# Changing a minibinder against natural cytotoxicity triggering receptor 2-like

The starting design is an 83-residue minibinder with this sequence: NDDDGRPMIFTAEQILRVGKRIARVLLANPGSSDEAIVDRVQREVLAEGVIAKARSARRLARAGVKDARAALAADPHALDPLQ

Its target is the natural cytotoxicity triggering receptor 2-like protein of birds (Neognathae), or possibly one domain of it: MELRALLLLPLCFPGLQAQSPDSEIRLSEGSTLYIHCPYTAQADYRQQKAWCRVRDGQCDLLVETMYPTQYPYPTRAAKGNVSIVDDPMHGTVSITMTNLQAEDSGTYSCVSRSYSYGYFLLRTLSLIVFK

Predicted structure:
Amino acid sequence: MELRALLLLPLCFPGLQAQSPDSEIRLSEGSTLYIHCPYTAQADYRQQKAWCRVRDGQCDLLVETMYPTQYPYPTRAAKGNVSIVDDPMHGTVSITMTNLQAEDSGTYSCVSRSYSYGYFLLRTLSLIVFK
Amino acid sequence: NDDDGRPMIFTAEQILRVGKRIARVLLANPGSSDEAIVDRVQREVLAEGVIAKARSARRLARAGVKDARAALAADPHALDPLQ
């Protein structure tokens, strides 16, 4: 892995810096959320990916993929009604949250682990679950 | 992880702005130790409001200085995109 790629990641993703506001998604109770979080930087292919809920400006990790032992095969994780799949062949992270409840409403982020400094933000969305 | 056990998360803008600061400070101070560069970058990004927490600023600055030094060792023009 080339270390200088970490400092140049924002330049490799011009859309990340100039992106429109992140999605607002509205679903009824009992629905399933399906989200895709693309990434294209080569340095991220072997790094763990995670889904977190943002509360009070802080990110609480809900699920995180296992460290991949056999690149480029997908890695996945699940906890309760939340699952994550990382597909490094296509550079995309897929999140599923089933049987949504009104109290699941909130802000969520898809992130990529960095062994150097923590996590890099891939995507943020606002989820509204109504009765 | 930060002080409350939650992971440190950085945006593309934060990484870019800290990276540009590292490039400027590092190239302007070629005889300075890594720790001295990290100290200056940490202070400056906190003062500019790029990063709110001192530990987060230092974590990113330390990782970035290490990356910058390694990149410059391989290619003396490696930091030009951050200028």
């Amino acid at each position: 892995m080339e270390l200088r790629a970490l400092l140049l990641l924002p330049l490799c993703f011009p859309g990340l810096q100039a992106q429109s506001p992140d999605s607002e998604i509205r679903l009824s109770e009992g629905s399933t959320l399906y989200i895709h979080c693309p990434y294209t930087a080569q340095a991220d292919y072997r790094q763990q990916k995670a889904w977190c809920r943002v509360r009070d400006g802080q990110c609480d990790l809900l699920v995180e993929t296992m460290y991949p032992t056999q690149y480029p095969y997908p890695t996945r994780a699940a906890k309760g009604n939340v699952s994550i799949v990382d597909d490094p062949m296509h550079g995309t992270v897929s999140i599923t949250m089933t049987n949504l409840q009104a109290e699941d409403s909130g802000t969520y982020s898809c992130v990529s682990r960095s062994y150097s400094y923590g996590y890099f933000l891939l995507r943020t969305l606002s989820l509204i679950v109504f009765k | 992880n930060d002080d409350d056990g939650r992971p440190m998360i950085f945006t593309a803008e934060q990484i870019l702005r800290v990276g540009k600061r590292i490039a400027r400070v590092l190239l302007a101070n070629p005889g300075s130790s890594d720790e001295a560069i990290v100290d200056r970058v940490q202070r400056e990004v906190l003062a500019e409001g790029v990063i709110a927490k001192a530990r987060s600023a230092r974590r990113l600055a330390r990782a970035g200085v290490k990356d910058a030094r390694a990149a410059l060792a391989a290619d003396p023009h490696a930091l030009d995109p951050l200028q």

Every structure and outcome described here reflects how a prediction model sees the interface, and none is a laboratory measurement.

The binder lays its N-terminal loop along a target strand, forming backbone hydrogen bonds from M8 and F10 to target Y119, and from F10 to target L121. Binder I9 sits among hydrophobic side chains, and binder R6 forms a salt bridge with target D60. Helices 1 and 3 together cover target S116, Y117 and F120, and both reach the target's leucine-rich N-terminal segment.

Each design below makes changes to the baseline, the best binder up to that point, and is compared with it.

1. I15→A shortens a helix 1 side chain that rests against target Y117 and F120. Predicted affinity falls sharply, and the starting design remains the baseline. The variant cannot be placed reliably on the target. Alanine is probably too small to cover the aromatic rings that isoleucine shields from water.

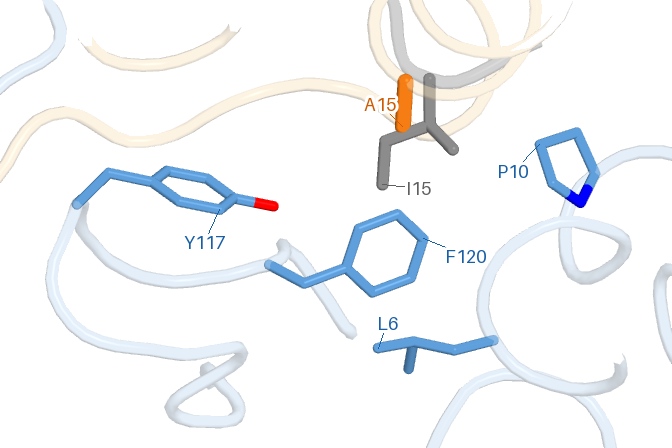
I15→A near target Y117 and F120, with the old side chain in gray, the new one in orange and target residues in blue. Only one of the repeated predictions is pictured each time, with dashes for its possible hydrogen bonds; a bond that most other predictions lack is treated as absent in the text.

2. I9→T + F10→Y alters the loop where I9 meets target C59, V111, Y119 and L121, and F10 leans on target Y117. The design is predicted to bind far more weakly and is dropped. No dependable pose emerges. Both changes put a hydroxyl into largely nonpolar surroundings, which may be costly, though their effects cannot be separated.

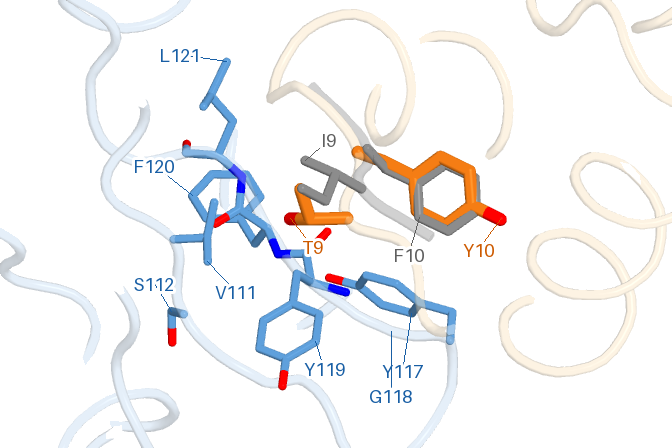
I9→T + F10→Y laid onto the baseline pose, near target V111, Y117, Y119 and L121.

3. L16→Y + L60→A replaces a helix 1 leucine touching target P10 and L11, and a helix 3 leucine touching target Y117. This is a much poorer predicted binder, so both leucines stay. Its placement is uncertain. Tyrosine could be too bulky, alanine could leave target Y117 less covered, or both could contribute.

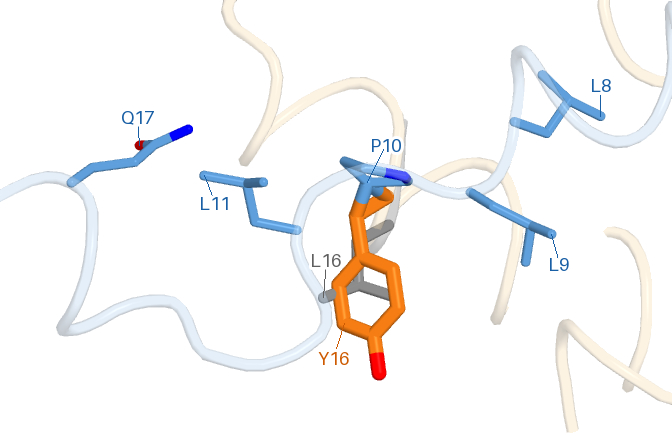
L16→Y beside target L8, L9, P10 and L11.

4. R6→E + L60→K reverses the charge next to target Q58 and D60 and adds a charge where leucine meets target Y117. The pair is predicted to be very harmful and is discarded. The model settles on no clear complex. Repulsion from target D60 and the cost of burying lysine are both possible causes.

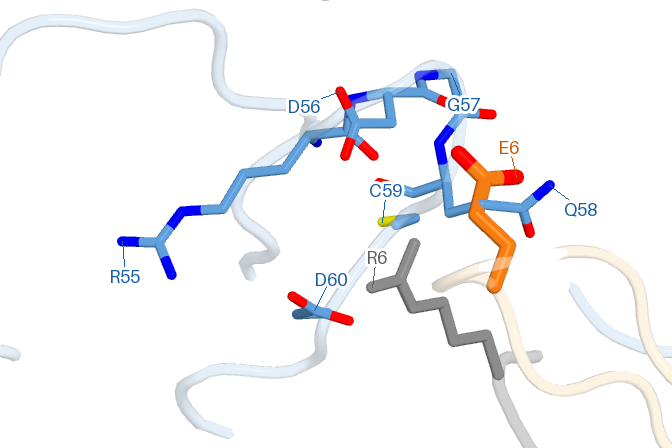
R6→E laid onto the baseline pose, near target Q58 and D60.

5. R6→K + I9→W keeps a positive charge by target D60 while enlarging the residue that sits against target C59, V111, Y119 and L121. Predicted affinity falls steeply, leaving the baseline unchanged. There is no trustworthy pose to inspect. Crowding by tryptophan seems likelier than harm from the mild lysine swap, but neither is tested alone.

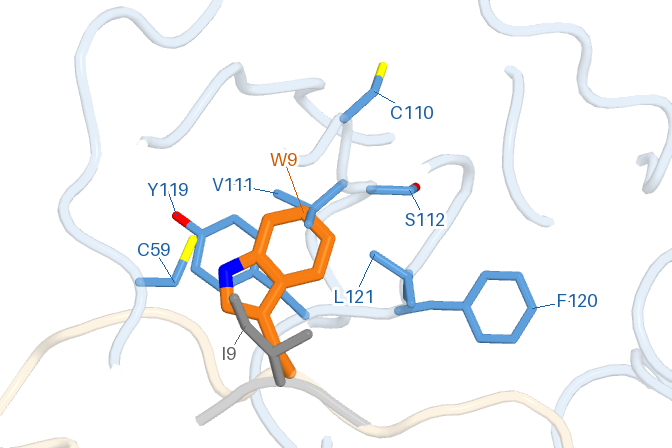
I9→W laid onto the baseline pose, among target C59, V111, Y119 and L121.

6. D67→I + A68→M makes helix 3 more hydrophobic where D67 contacts target L7 and A68 only grazes it. The design is predicted to bind more weakly and is not kept. With its position on the target unresolved, contacts offer no explanation. Adding nonpolar surface near a leucine evidently does not guarantee a gain.

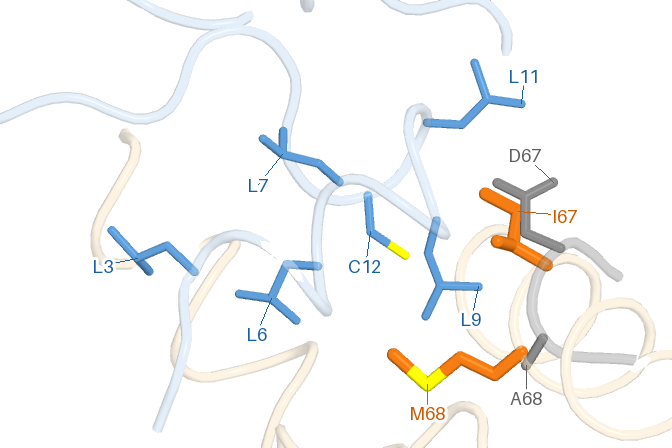
D67→I + A68→M near target L3, L6 and L7.

7. M8→F puts an aromatic ring on a loop residue whose contact is a backbone hydrogen bond with target Y119. Predicted affinity rises greatly, and this becomes the baseline. F8 keeps that bond and also lies against target Q58. New hydrogen bonds join binder R6 to target Q58, and the backbones of binder P7 and I9 to those of target C59 and G57, while binder D67 leaves target L7. The ring plausibly steadies the loop so that it can pair with the target on both sides.

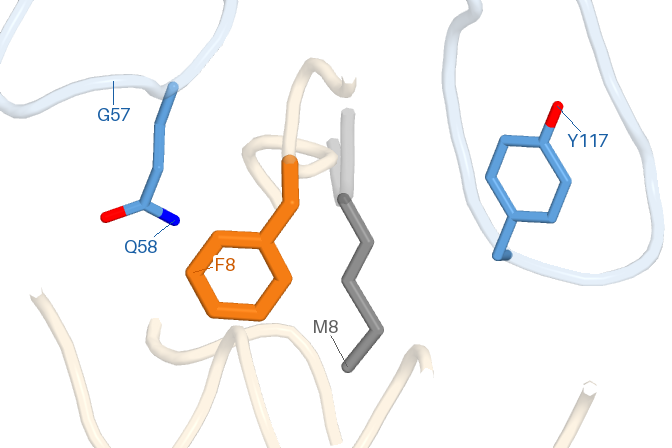
M8→F with target G57, Q58 and Y117.

8. R6→I + R59→K replaces two arginines. R6 hydrogen-bonds to target Q58, touches target C59 and pairs with target D60, close to the like charge of target R55; R59 lies against target Y117. The result is a far poorer predicted binder and is set aside. I6 contacts only target Q58, K59 still reaches target Y117, and binder K53 loses its hydrogen bond to the backbone of target D56. A branched residue may disturb the loop, although the lysine could also be responsible.

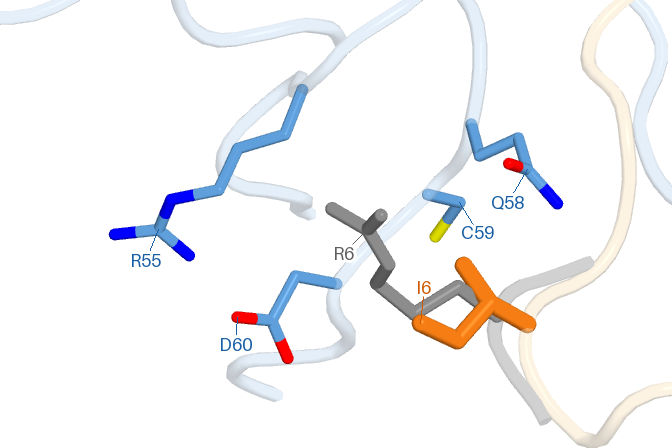
R6→I beside target R55, Q58, C59 and D60.

9. G64→L + D67→E changes helix 3, where G64 brushes target L6 and L7, and D67 touches target A5 and L6, hydrogen-bonding to the latter's backbone. This design is predicted to bind more tightly, and both changes join F8 in the baseline. Each new side chain contacts target L3. That packing may help, as may the greater tendency of leucine and glutamate to form helices.

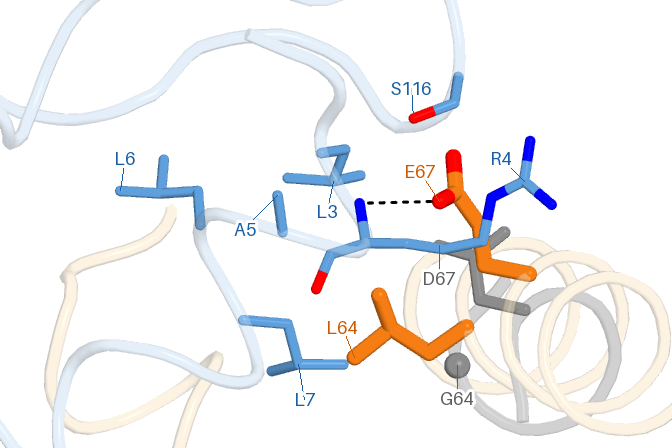
G64→L + D67→E near target L3, A5, L6 and L7.

10. I9→H replaces the isoleucine that now nestles against target Q58, C59, V111 and L121 and shares a backbone hydrogen bond with target G57. The change is predicted to be severely harmful, so I9 stays. No reliable pose is found. This single change shows that the position is sensitive, probably because a flat, polar ring suits the hydrophobic site poorly.

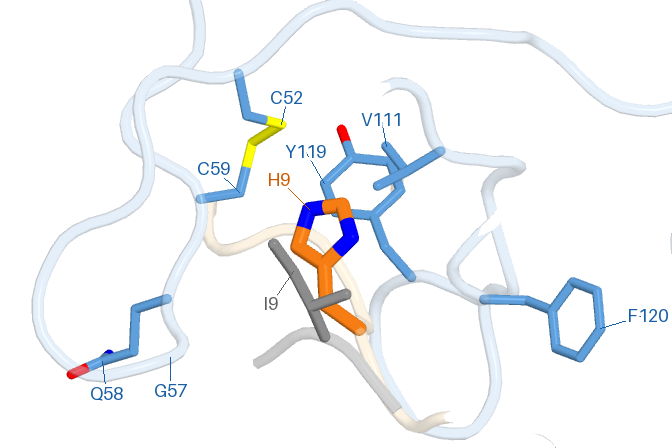
I9→H laid onto the baseline pose, near target G57, Q58, C59 and V111.

11. N1→Y changes the binder's first residue, which makes only glancing contact with target D56. Predicted affinity falls a long way, and N1 is retained. Y1 just skims target R113. Binder D2 gains packing and a hydrogen bond with target Q58, while binder R6 trades its hydrogen bond to that glutamine for a salt bridge with target D60. The loop seems to rearrange, but these contacts do not explain so large a loss.

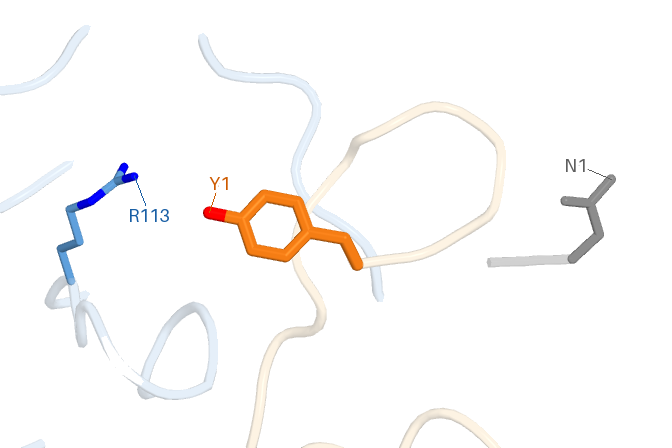
N1→Y near target R113, with the old binder laid onto the new pose.

12. K53→L + A78→V replaces a loop lysine that holds target D56 through packing, a salt bridge and a hydrogen bond, along with a helix 4 alanine that has no lasting target contact. The design is a poorer predicted binder, and the baseline stands. L53 lets go of the target, and V78 hardly reaches target R4. Binder E67 gains a hydrogen bond to target S116, while binder R59 leaves target Y117. Losing the charge pair is a plausible cause.

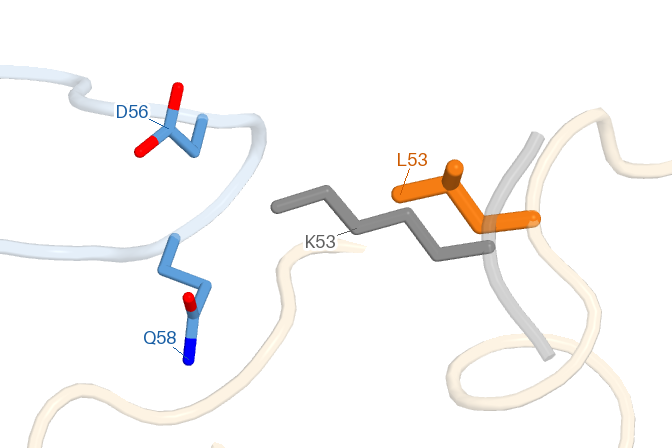
K53→L beside target D56 and Q58.

13. K53→D + E67→K reverses the charges of the lysine paired with target D56 and the glutamate resting on target L3. Predicted affinity falls, and neither change is carried forward. D53 has no consistent partner, and K67 lightly brushes target S116. An aspartate would be expected to repel target D56, though the lost contact on helix 3 may matter too.

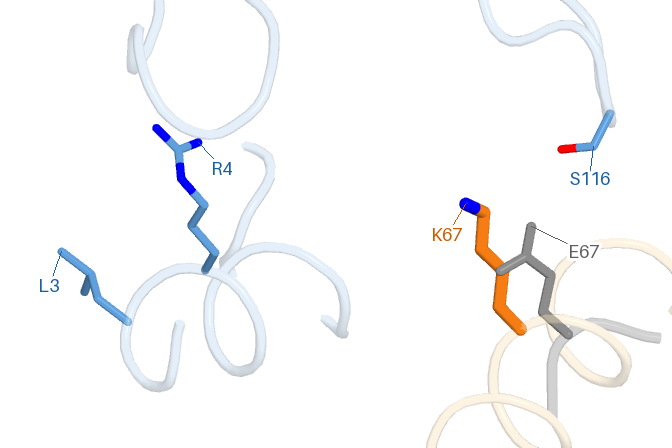
E67→K with target L3, R4 and S116.

14. I9→M substitutes a flexible, unbranched side chain for the branched one against target Q58, C59, V111 and L121. The design is predicted to bind much more weakly and is dropped. M9 touches target V54, Q58, C59, Y119 and L121, but loses target V111 and the backbone bond to target G57. Binder R6 gains a salt bridge with target D60 while losing its packing and its bond to target Q58. The site apparently needs isoleucine's shape as well as its hydrophobicity.

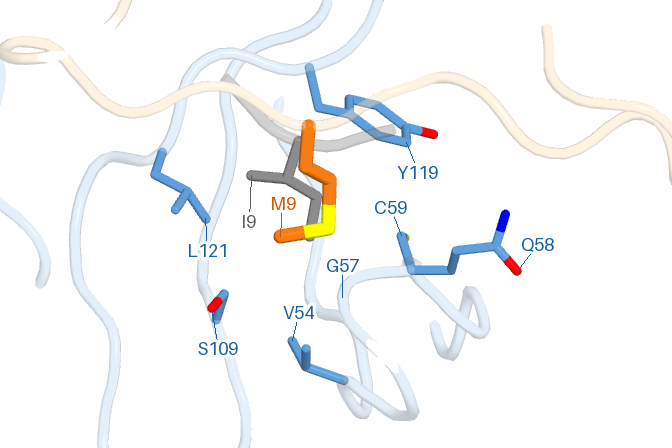
I9→M among target V54, Q58, C59, Y119 and L121.

15. K53→R + E67→L keeps a positive charge opposite target D56 and makes the residue on target L3 nonpolar. Together the changes are predicted to be very harmful, and the baseline holds. R53 preserves the salt bridge but not the hydrogen bond, and L67 only grazes target L6. The binder shifts, bringing its A12 against target L16. Keeping the charge pair is not enough here, and either change could drive the movement.

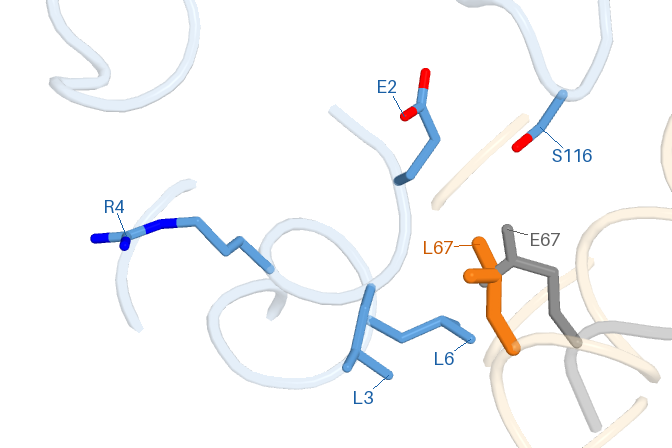
E67→L near target L3, L6 and S116.

16. P7→K + I9→T changes two loop residues. P7 touches target G118 and Y119 and pairs its backbone with target C59, while I9 fills the site by target V111 and L121. Predicted affinity falls heavily, so the pair is discarded. The complex is too uncertain to read. Threonine's smaller, polar side chain is a reasonable suspect given the other results at position 9, but this design does not isolate it.

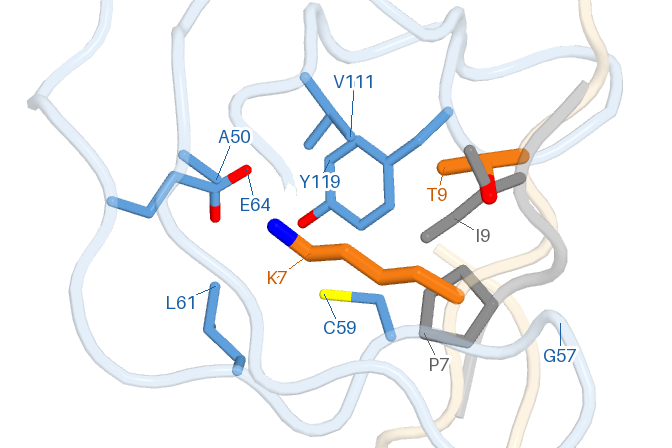
P7→K + I9→T laid onto the baseline pose, near target C59, V111 and Y119.

17. I9→Y introduces an aromatic side chain where isoleucine contacts target Q58, C59, V111 and L121. It gives a far poorer predicted binder, and isoleucine remains. The model finds no convincing placement. Tyrosine is probably too long and rigid to fit while the loop keeps its backbone pairing.

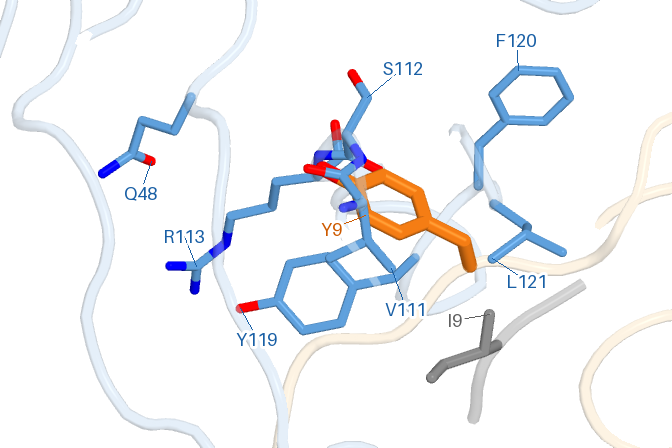
I9→Y laid onto the baseline pose, near target V111, Y119 and L121.

18. R6→A + P7→K removes an arginine that hydrogen-bonds to target Q58 and touches target C59 and D60, and a proline that lies against target G118 and Y119. The design is predicted to bind more tightly and becomes the baseline. The pose shifts: A6 sits at the very edge of target G118 and Y119, and K7 keeps the backbone bond with target C59. These contacts do not explain the gain, though replacing proline may let the loop relax. The result also points toward I9→T as the problem in design 16.

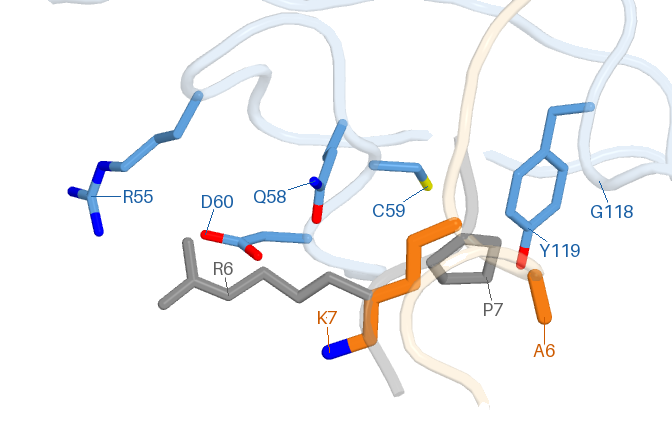
R6→A + P7→K with target Q58, C59, D60, G118 and Y119.

The best design overall is design 18, which carries R6→A + P7→K + M8→F + G64→L + D67→E. It is predicted to bind far more tightly than the starting design, and its interface is modelled with confidence.

Its sequence is: NDDDGAKFIFTAEQILRVGKRIARVLLANPGSSDEAIVDRVQREVLAEGVIAKARSARRLARALVKEARAALAADPHALDPLQ

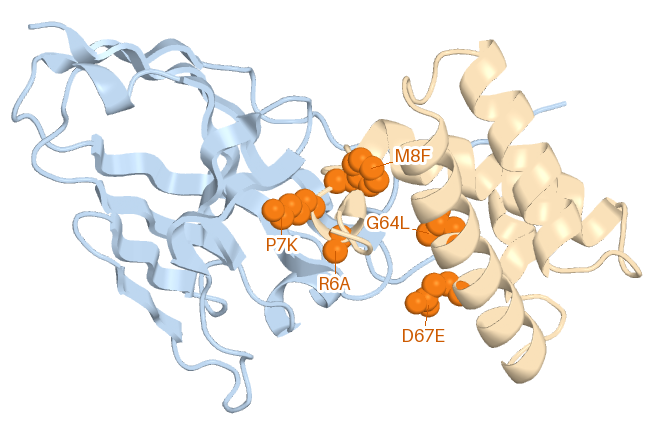
The whole final complex, with the target in pale blue, the binder in pale orange and side chains that differ from the start as orange spheres.

The predictions favor a binder whose residues 7 to 10 pair their backbone with target G57 and C59 on one side and target Y119 and L121 on the other. Phenylalanine at position 8, lying against target Q58, gives the only gain traceable to a single change. Position 9 favors isoleucine, whose compact, branched side chain meets target V54, Q58, C59, V111 and L121. Histidine, tyrosine and even methionine each lower predicted affinity greatly, as do the combinations containing threonine or tryptophan there.

Around this loop, the predictions favor keeping the target's aromatic rings covered, mostly by nonpolar side chains. Binder F10, I15, R59, L60 and A63 surround target Y117, while binder A12 and I15 cover target F120. Lysine at position 53, paired with target D56, also appears preferred, although it is never changed alone. L64 with E67, and A6 with K7, are supported only as pairs, and of these only K7 holds a steady contact in the final pose. An arginine facing target D60 is dispensable in that pose.

The changes to avoid, on these predictions, are replacing I9, shrinking I15, giving up K53 and placing tyrosine at the N-terminus. Hydrophobic or positive residues at position 67 also warrant caution, since every combination containing one is a poorer predicted binder.